Mutating a nanobody against an acyl carrier protein

The target is an acyl carrier protein from Bacillota, with this sequence: MNNVEMKVVSILKEYSDKKDLSGAQILNNDFRGLGVNSLNFIKIVVAIEEEFDIVFDDSQINYELFGNVQDIVSLVEKELNNKEE

The starting binder is a nanobody (VHH) of 124 residues: QVQLQESGGGLEQAGDSLRLSCAASGLLLNVIVQGWFRQAPGKEREFVAYILVSRNRPYYTNSVKGRFTISRDNAKNTVYLQMNSLKPEDTAVYYCARLNLPPSSSGPYVPDYWGQGTQVTVSS

A model of the two together, with the target as the first chain:
């Protein structure tokens, strides 16, 4: 796992009810499979923005639209690249 | 001590409008999200709308987009929810909330704050 993936996994472990999952299992899961409800999803999004000092587009951040953890990792990587140049 | 007080709930007809207010008292440090949640009978509490304080930008759940508008008045320490085109499925107890991040590398724990709730009932 790269640094972005490691940090996202660390944040998700705080909110998952699936205590036994490895980092790879978390990355390959979806939010509902991790037991993340809509309240915890809001907190996860905010925690990620604070961790990486980035801003998500609100049209891209939607509990109903996110399929899996890789979608939010890809979004973080996109925003970090935009922030750099 | 922080206290949140909702007001403006009531009984409405489908298609009507209603405005909820949430006034906060006390000192609110390290609050990250200000918003509205609702709980219908027999269901879990769900998010309706919130403002991310650092960006001053609203976010809405899909079922209320285009119908509800969240706003805030920082001078009055008050958050509003304008609810237009009400539907029977909007029937719920509406709670305002001021939410904080999970424990991080710094600072003392600051709990989430919730109001006591205000009933909104929409009849067909």
């Amino acid at each position: 796992m790269n640094n972005v993936e490691m940090k996202v996994v660390s944040i998700l472990k705080e909110y998952s009810d699936k205590k036994d999952l490895s980092g790879a299992q978390i990355l390959n899961n979806d939010f509902r499979g991790l037991g993340v409800n809509s309240l915890n999803f809001i907190k996860i999004v905010v925690a990620i923005e604070e961790e990486f000092d980035i801003v998500f587009d609100d049209s891209q951040i939607n509990y109903e639209l996110f399929g899996n953890v890789q979608d939010i990792v890809s979004l973080v990587e996109k925003e970090l690249n935009n922030k750099e140049e | 001590q922080v206290q949140l007080q909702e007001s403006g709930g009531g009984l409405e007809q489908a298609g009507d409008s209603l405005r909820l207010s949430c006034a906060a008292s006390g000192l609110l440090l390290n609050v990250i999200v200000q918003g509205w949640f609702r709980q219908a009978p027999g269901k879990e509490r769900e998010f309706v709308a919130y403002i991310l304080v650092s960006r001053n930008r609203p976010y809405y759940t899909n079922s209320v987009k285009g119908r509800f508008t969240i706003s805030r008045d920082n001078a009055k320490n008050t958050v509003y929810l304008q609810m237009n085109s009400l539907k029977p499925e909007d029937t719920a107890v509406y709670y305002c909330a001021r939410l904080n991040l999970p424990p991080s590398s710094s600072g003392p724990y600051v709990p989430d704050y919730w109001g006591q709730g205000t009933q909104v009932t929409v009849s067909s």

The site includes helical stretches of the target around Ser10 to Tyr15 and Ser38 to Glu51, along with the loop from Asp53 to Asp57. It mixes hydrophobic side chains with many acidic ones. Residues are numbered sequentially along each chain, without an antibody numbering scheme.

All structures and changes in binding here come from computation, and none has been measured. Each mutant is built on, and compared with, the best design so far, called the reference. The first reference is the starting nanobody, which cannot be placed on the target with confidence.

L101F + D112N lowers predicted affinity. These mutations enlarge a hydrophobic side chain and remove a negative charge, both in the binder's CDR3 loop. Neither mutant nor reference has a reliable binding position, so no contacts can explain the difference.

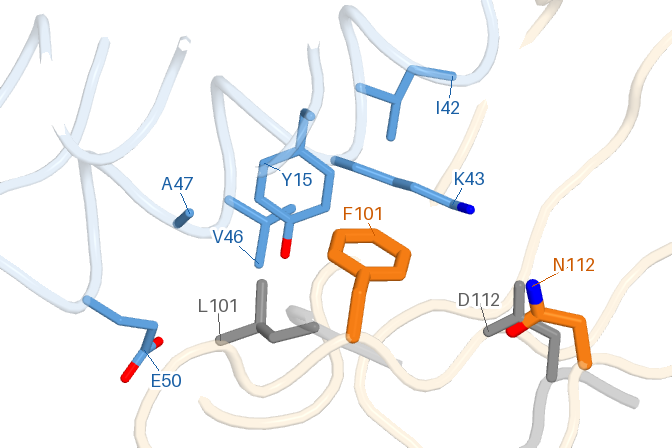
L101F + D112N near target Tyr15, Lys43 and Glu50, with old side chains gray, new ones orange and target residues blue. Each close-up shows one of several predicted models, with close polar atoms joined by dashes; a bond that most other predictions lack is treated as absent in the text.

P58I + P102R leaves predicted affinity about the same. In CDR2, the new Ile58 grazes target Asp58, and in CDR3, Arg102 brushes target Ala47 and Glu51. Arginine could pair with glutamate, but no salt bridge appears, and the reference stays.

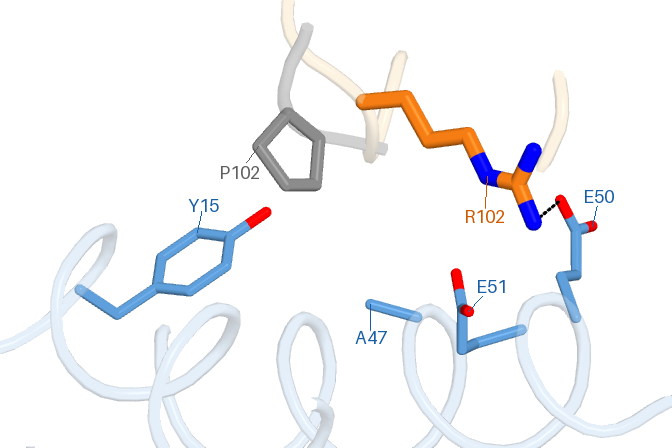
P102R with target Tyr15, Ala47, Glu50 and Glu51.

With Y50F + Y59N, predicted affinity is lower. One CDR2 tyrosine loses its hydroxyl and the other gives way to a small amide. The binder's placement remains uncertain, so the loss cannot be traced to any contact.

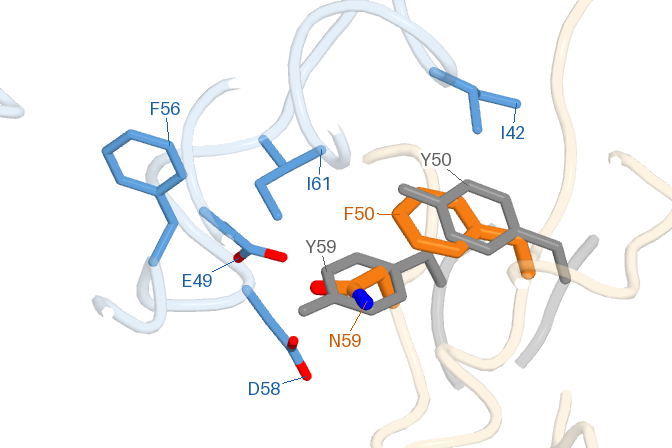
Y50F + Y59N with target Ile42, Glu49, Phe56, Asp58 and Ile61.

L52N + P111Y raises predicted affinity, and the binder now settles on the target. In CDR2, Asn52 forms a hydrogen bond with target Glu49, which leucine's hydrocarbon side chain could not do. Tyr111 in CDR3 finds no lasting partner, though replacing a proline may change the loop's shape. Either mutation could be responsible, and both enter the reference.

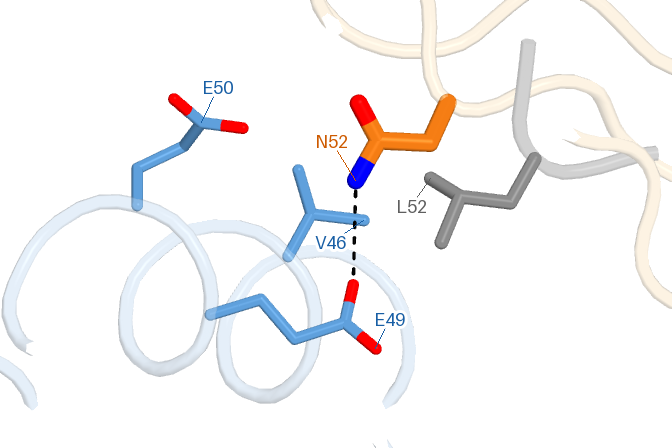
L52N with target Val46, Glu49 and Glu50.

For Y50R + L101P, predicted affinity is far lower. In the reference, the binder's Tyr50 rests against target Ile42, and its Leu101 against target Lys43 and Ala47. The mutant has no dependable placement at all. A charge beside isoleucine and a proline constraining CDR3 are both plausible causes.

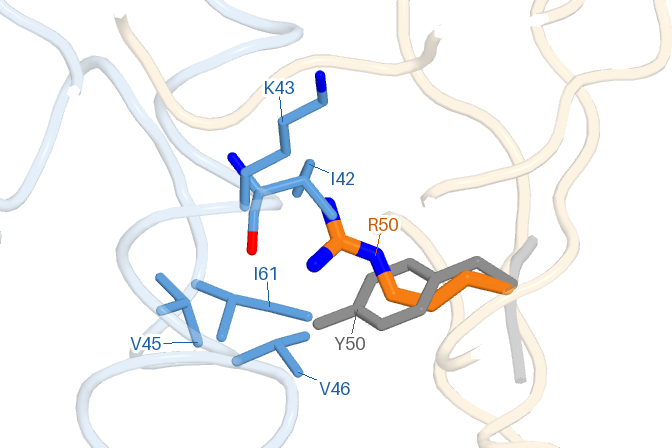
Y50R laid onto the reference pose, with target Ile42, Lys43, Val45, Val46 and Ile61.

Y50D + S105G also brings a large drop in predicted affinity, and again the binding position becomes uncertain. The binder's Ser105, in CDR3, had no stable contact to lose, whereas its Tyr50 covered target Ile42. Both charges have now fared badly at position 50, which suggests that this hydrophobic patch needs an uncharged cover, although neither was tested alone.

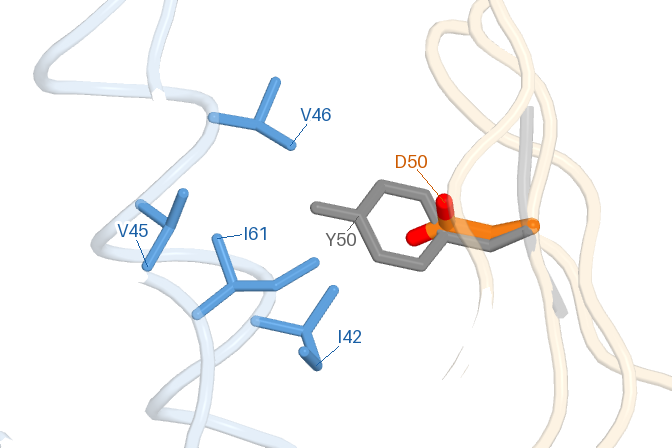
Y50D laid onto the reference pose, with target Ile42, Val45, Val46 and Ile61.

Predicted affinity is higher with P108F. The CDR3 proline made no lasting contact, but phenylalanine lies against target Ser10, Ile11 and Glu51, and its backbone forms a hydrogen bond with target Tyr15. The ring probably helps by covering surface that proline could not reach.

The surroundings adjust too. The binder's Tyr109 meets target Tyr15, its Leu101 meets target Glu50, and a backbone hydrogen bond to target Ser38 passes from framework Arg45 to Phe47. Binder Leu99 and Asn100 lose their contacts with target Leu39 and Lys43, respectively. Phe108 is carried forward.

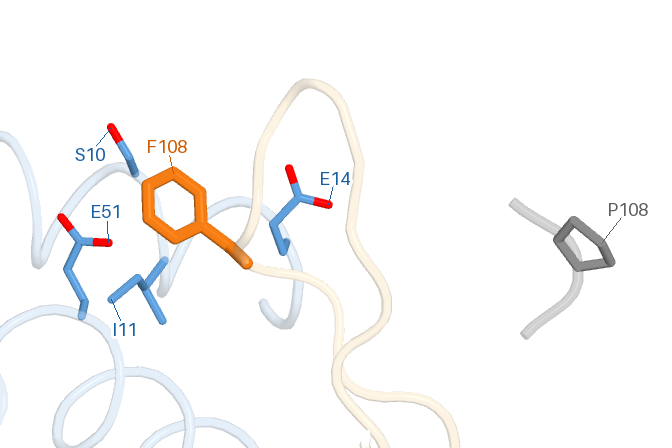
P108F with target Ser10, Ile11, Glu14 and Glu51, the old binder laid onto the new pose.

R57Y makes predicted affinity much lower. This CDR2 position lies against target Val55 with either side chain, so its own contact does not explain the loss. Elsewhere, binder Arg55 loses a hydrogen bond to the backbone of target Ile54, and binder Leu101 leaves target Glu50, though framework Lys65 gains a salt bridge with target Asp58. Arginine's charge or flexibility may suit this acidic loop better than a ring does.

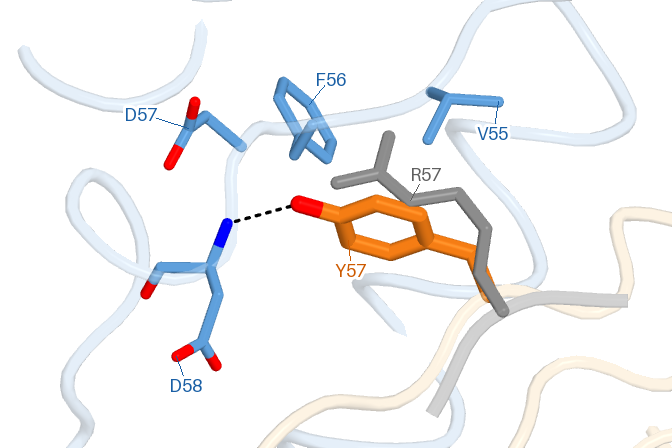
R57Y with target Val55, Phe56, Asp57 and Asp58.

Under S54R + P58G, predicted affinity falls sharply. In CDR2, the hydrogen bond from Ser54 to target Glu50 becomes a salt bridge from Arg54, while position 58 still only skims target Asp58. However, binder Phe47, Arg55 and Tyr59 lose hydrogen bonds to target Ser38, Ile54 and Phe56, respectively. Exchanging rigid proline for flexible glycine may loosen the loop.

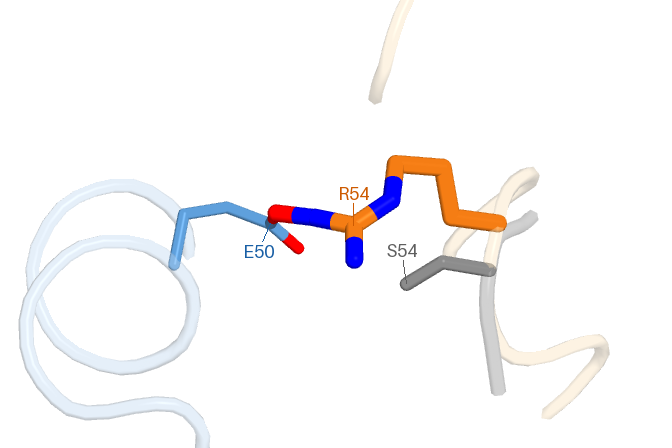
S54R with target Glu50.

Y59M on its own gives lower predicted affinity. The binder's Tyr59 formed a hydrogen bond with the backbone of target Phe56 and lay against target Asp57, Asp58 and Ile61. Methionine keeps only the aspartate contacts. The binder also shifts, taking its Phe108 away from target Ser10 and Ile11. Tyrosine's ring and hydroxyl seem to help hold the whole arrangement in place.

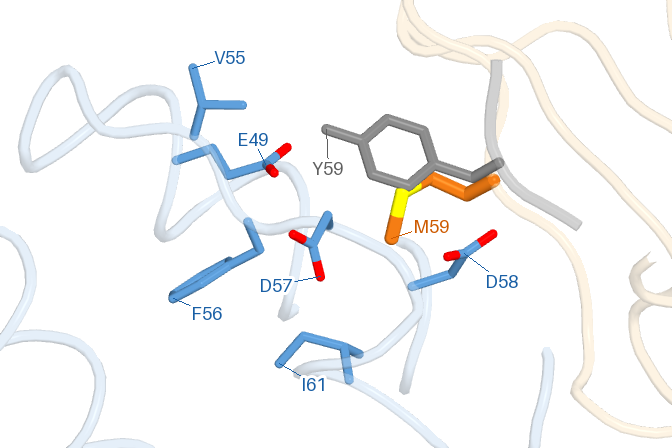
Y59M with target Phe56, Asp57, Asp58 and Ile61.

The CDR3 mutant L101R + Y111N has lower predicted affinity. Arg101 forms a salt bridge with target Glu50 where leucine simply rested against it, and Asn111 gives up tyrosine's faint contact with target Lys43. Meanwhile, binder Ser54 loses its hydrogen bond to that same Glu50, and binder Tyr50 leaves target Val46. The new charge pair may come at the expense of existing contacts, but the two mutations cannot be separated.

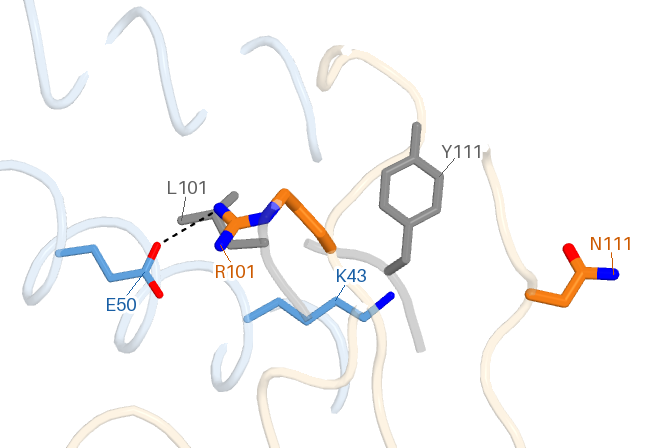
L101R + Y111N with target Lys43 and Glu50.

S54R alone leaves predicted affinity essentially unchanged, and the reference keeps serine. The binder's Arg54 forms salt bridges with target Glu50 and Asp53, but its neighbor Arg55 loses a salt bridge to target Glu50 and a hydrogen bond to the backbone of target Glu49. One arginine appears largely to take over from another. This result also points to P58G, alone or in combination, as the source of the large loss with S54R + P58G.

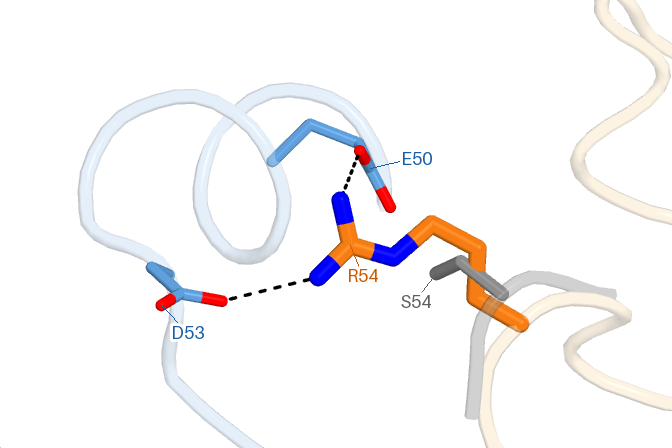
S54R with target Glu50 and Asp53.

Predicted affinity is far lower for S54G + F108L. The binder's Gly54 has no hydroxyl to offer target Glu50, and its Leu108 keeps none of phenylalanine's contacts with target Ser10, Ile11, Tyr15 and Glu51. Hydrophobic character alone may be insufficient at position 108, though the damage could come from either loop.

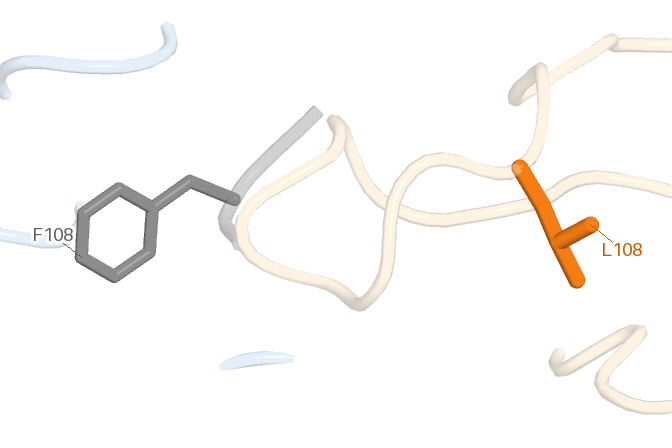
F108L, the old binder laid onto the new pose, with no target residue close enough to draw.

P58V + V110A reduces predicted affinity. Binder Val58 touches target Asp58 as lightly as proline did. The clearer change is in CDR3, where Val110 leaned on target Lys43 and used its backbone for hydrogen bonds to target Tyr15 and Lys43. Alanine retains none of this, suggesting that the larger side chain helps position the backbone. Binder Tyr59 also loses its bond to target Phe56, so the neighboring P58V may contribute.

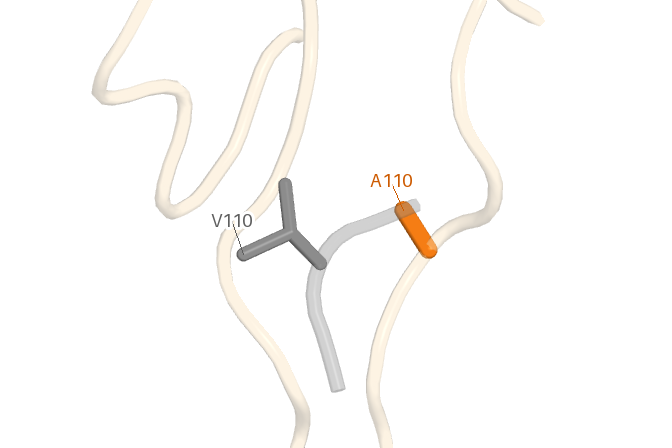
V110A, the old binder laid onto the new pose, with no target residue near enough to show.

With F108V + Y109F, predicted affinity goes down. The binder's Val108 loses the contacts made by phenylalanine, and its Phe109 loses tyrosine's contact with target Tyr15. Next to them, binder Val110 no longer forms its backbone hydrogen bonds. This stretch of CDR3 seems to engage as a unit, perhaps anchored by the ring at position 108.

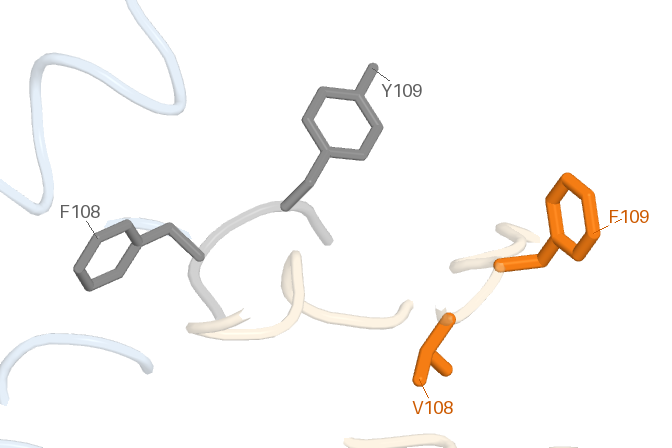
F108V + Y109F, the old binder laid onto the new pose, with no target residue within drawing range.

I32V + Y109T gives higher predicted affinity. In CDR1, the smaller Val32 keeps isoleucine's contact with target Val46 and adds one with target Glu50. In CDR3, Thr109 trades tyrosine's contact with target Tyr15 for a hydrogen bond to target Glu14, a natural pairing of hydroxyl and carboxylate. Binder Tyr50 leaves target Val46, and binder Arg55 loses its bonds to target Glu49 and Glu50. Either mutation may account for the net gain, and both join the reference.

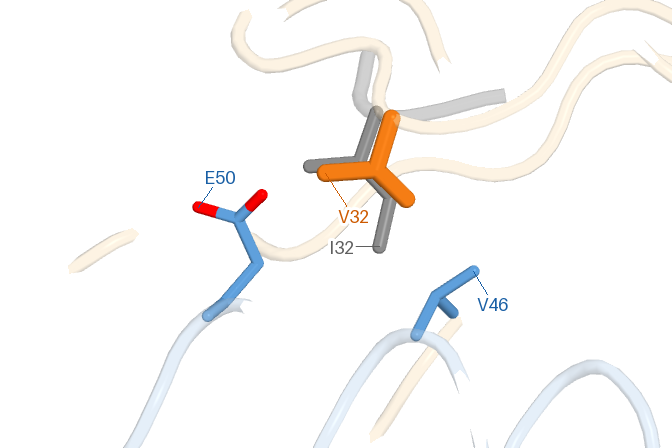
I32V with target Val46 and Glu50.

Y50D + F108Y sends predicted affinity far lower, and the binder can no longer be placed reliably. Its contact from Tyr50 to target Ile42 and those made by Phe108 give way to nothing definite. Aspartate at position 50 accompanied the same result earlier, so this mutant says little about Tyr108 itself.

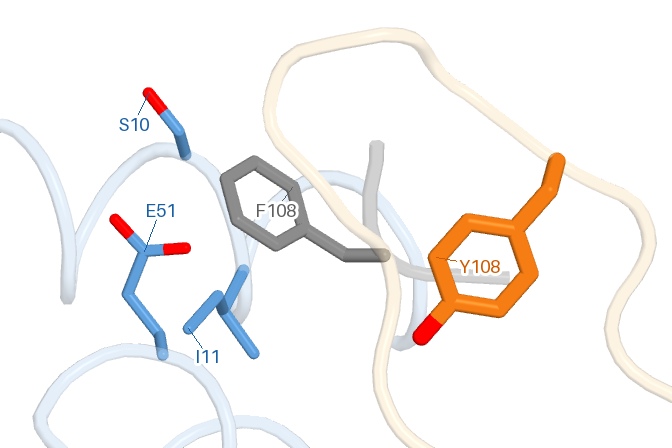
F108Y laid onto the reference pose, with target Ser10, Ile11 and Glu51.

For R55Y + F108Y, the loss in predicted affinity is large. The binder's Tyr55 stays against target Val55 and forms hydrogen bonds with target Asp53 and the backbone of target Glu49, but arginine's salt bridge to Asp53 is gone. Binder Tyr108 makes no lasting contact, and binder Thr109 lets go of target Glu14. The extra hydroxyl may fit poorly beside target Ile11, although the lost charge could matter as well.

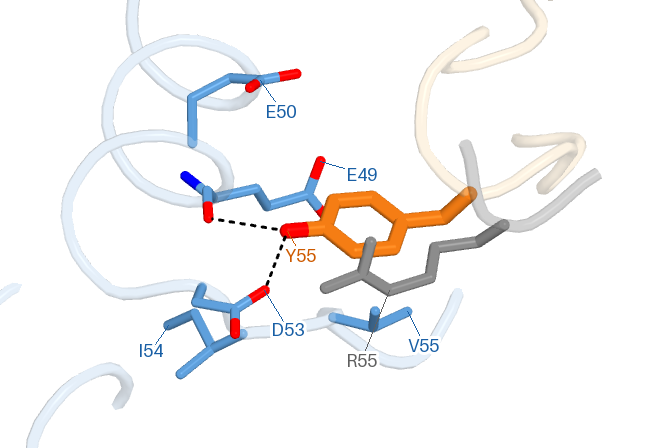
R55Y with target Glu49, Glu50, Asp53, Ile54 and Val55.

N52Y yields lower predicted affinity. The binder's Asn52 formed a hydrogen bond with target Glu49, whereas tyrosine lies against target Glu49 and Glu50 and bonds to the latter. The broader contact does not readily explain the loss. A compact polar side chain may simply fit better beside these glutamates.

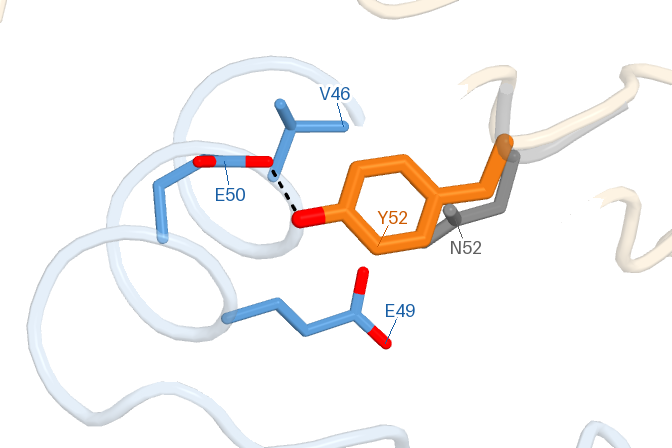
N52Y with target Val46, Glu49 and Glu50.

The best design overall carries I32V + L52N + P108F + Y109T + P111Y. Its predicted affinity is far higher than that of the starting nanobody, and its modelled interface is moderately confident.

Its sequence is: QVQLQESGGGLEQAGDSLRLSCAASGLLLNVVVQGWFRQAPGKEREFVAYINVSRNRPYYTNSVKGRFTISRDNAKNTVYLQMNSLKPEDTAVYYCARLNLPPSSSGFTVYDYWGQGTQVTVSS

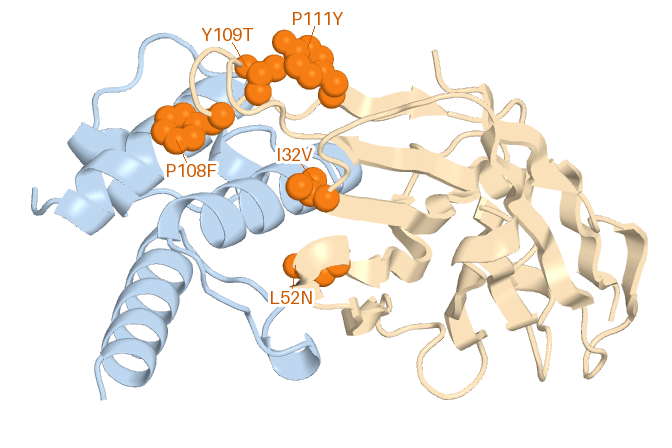
The final complex, with the target pale blue, the binder pale orange and side chains that differ from the start as orange spheres.

The predictions favor a binder that covers the hydrophobic face of the target's central helix with uncharged side chains. Binder Phe47 and Tyr50 cover target Ile42, binder Val32 and Val33 meet target Val46, and binder Phe37, Leu99 and Trp114 gather around target Leu39, though several of these positions were never varied.

Along the acidic edge, they favor small hydrogen-bond donors, with binder Asn52 facing target Glu49 and binder Ser54 facing target Glu50, where arginine brings no predicted gain. Against the target's loop, they favor keeping binder Arg55 by target Asp53, binder Arg57 by target Val55, and binder Tyr59 for its bond to the backbone of target Phe56.

In CDR3, the clearest preference is for phenylalanine at position 108, against target Ser10, Ile11 and Glu51. Beside it, binder Thr109 supplies a hydroxyl to target Glu14, binder Val110 engages target Tyr15 and Lys43, and binder Asp112 forms a salt bridge with that lysine.

The predictions argue against tyrosine at binder positions 52 and 57 and methionine at 59. Less firmly, since the evidence comes from paired mutations, they discourage a charge at 50, glycine at 58, alanine at 110, and leucine, valine or tyrosine at 108. Although the site is acidic, an added salt bridge is not enough to raise predicted affinity when existing contacts are lost along the way.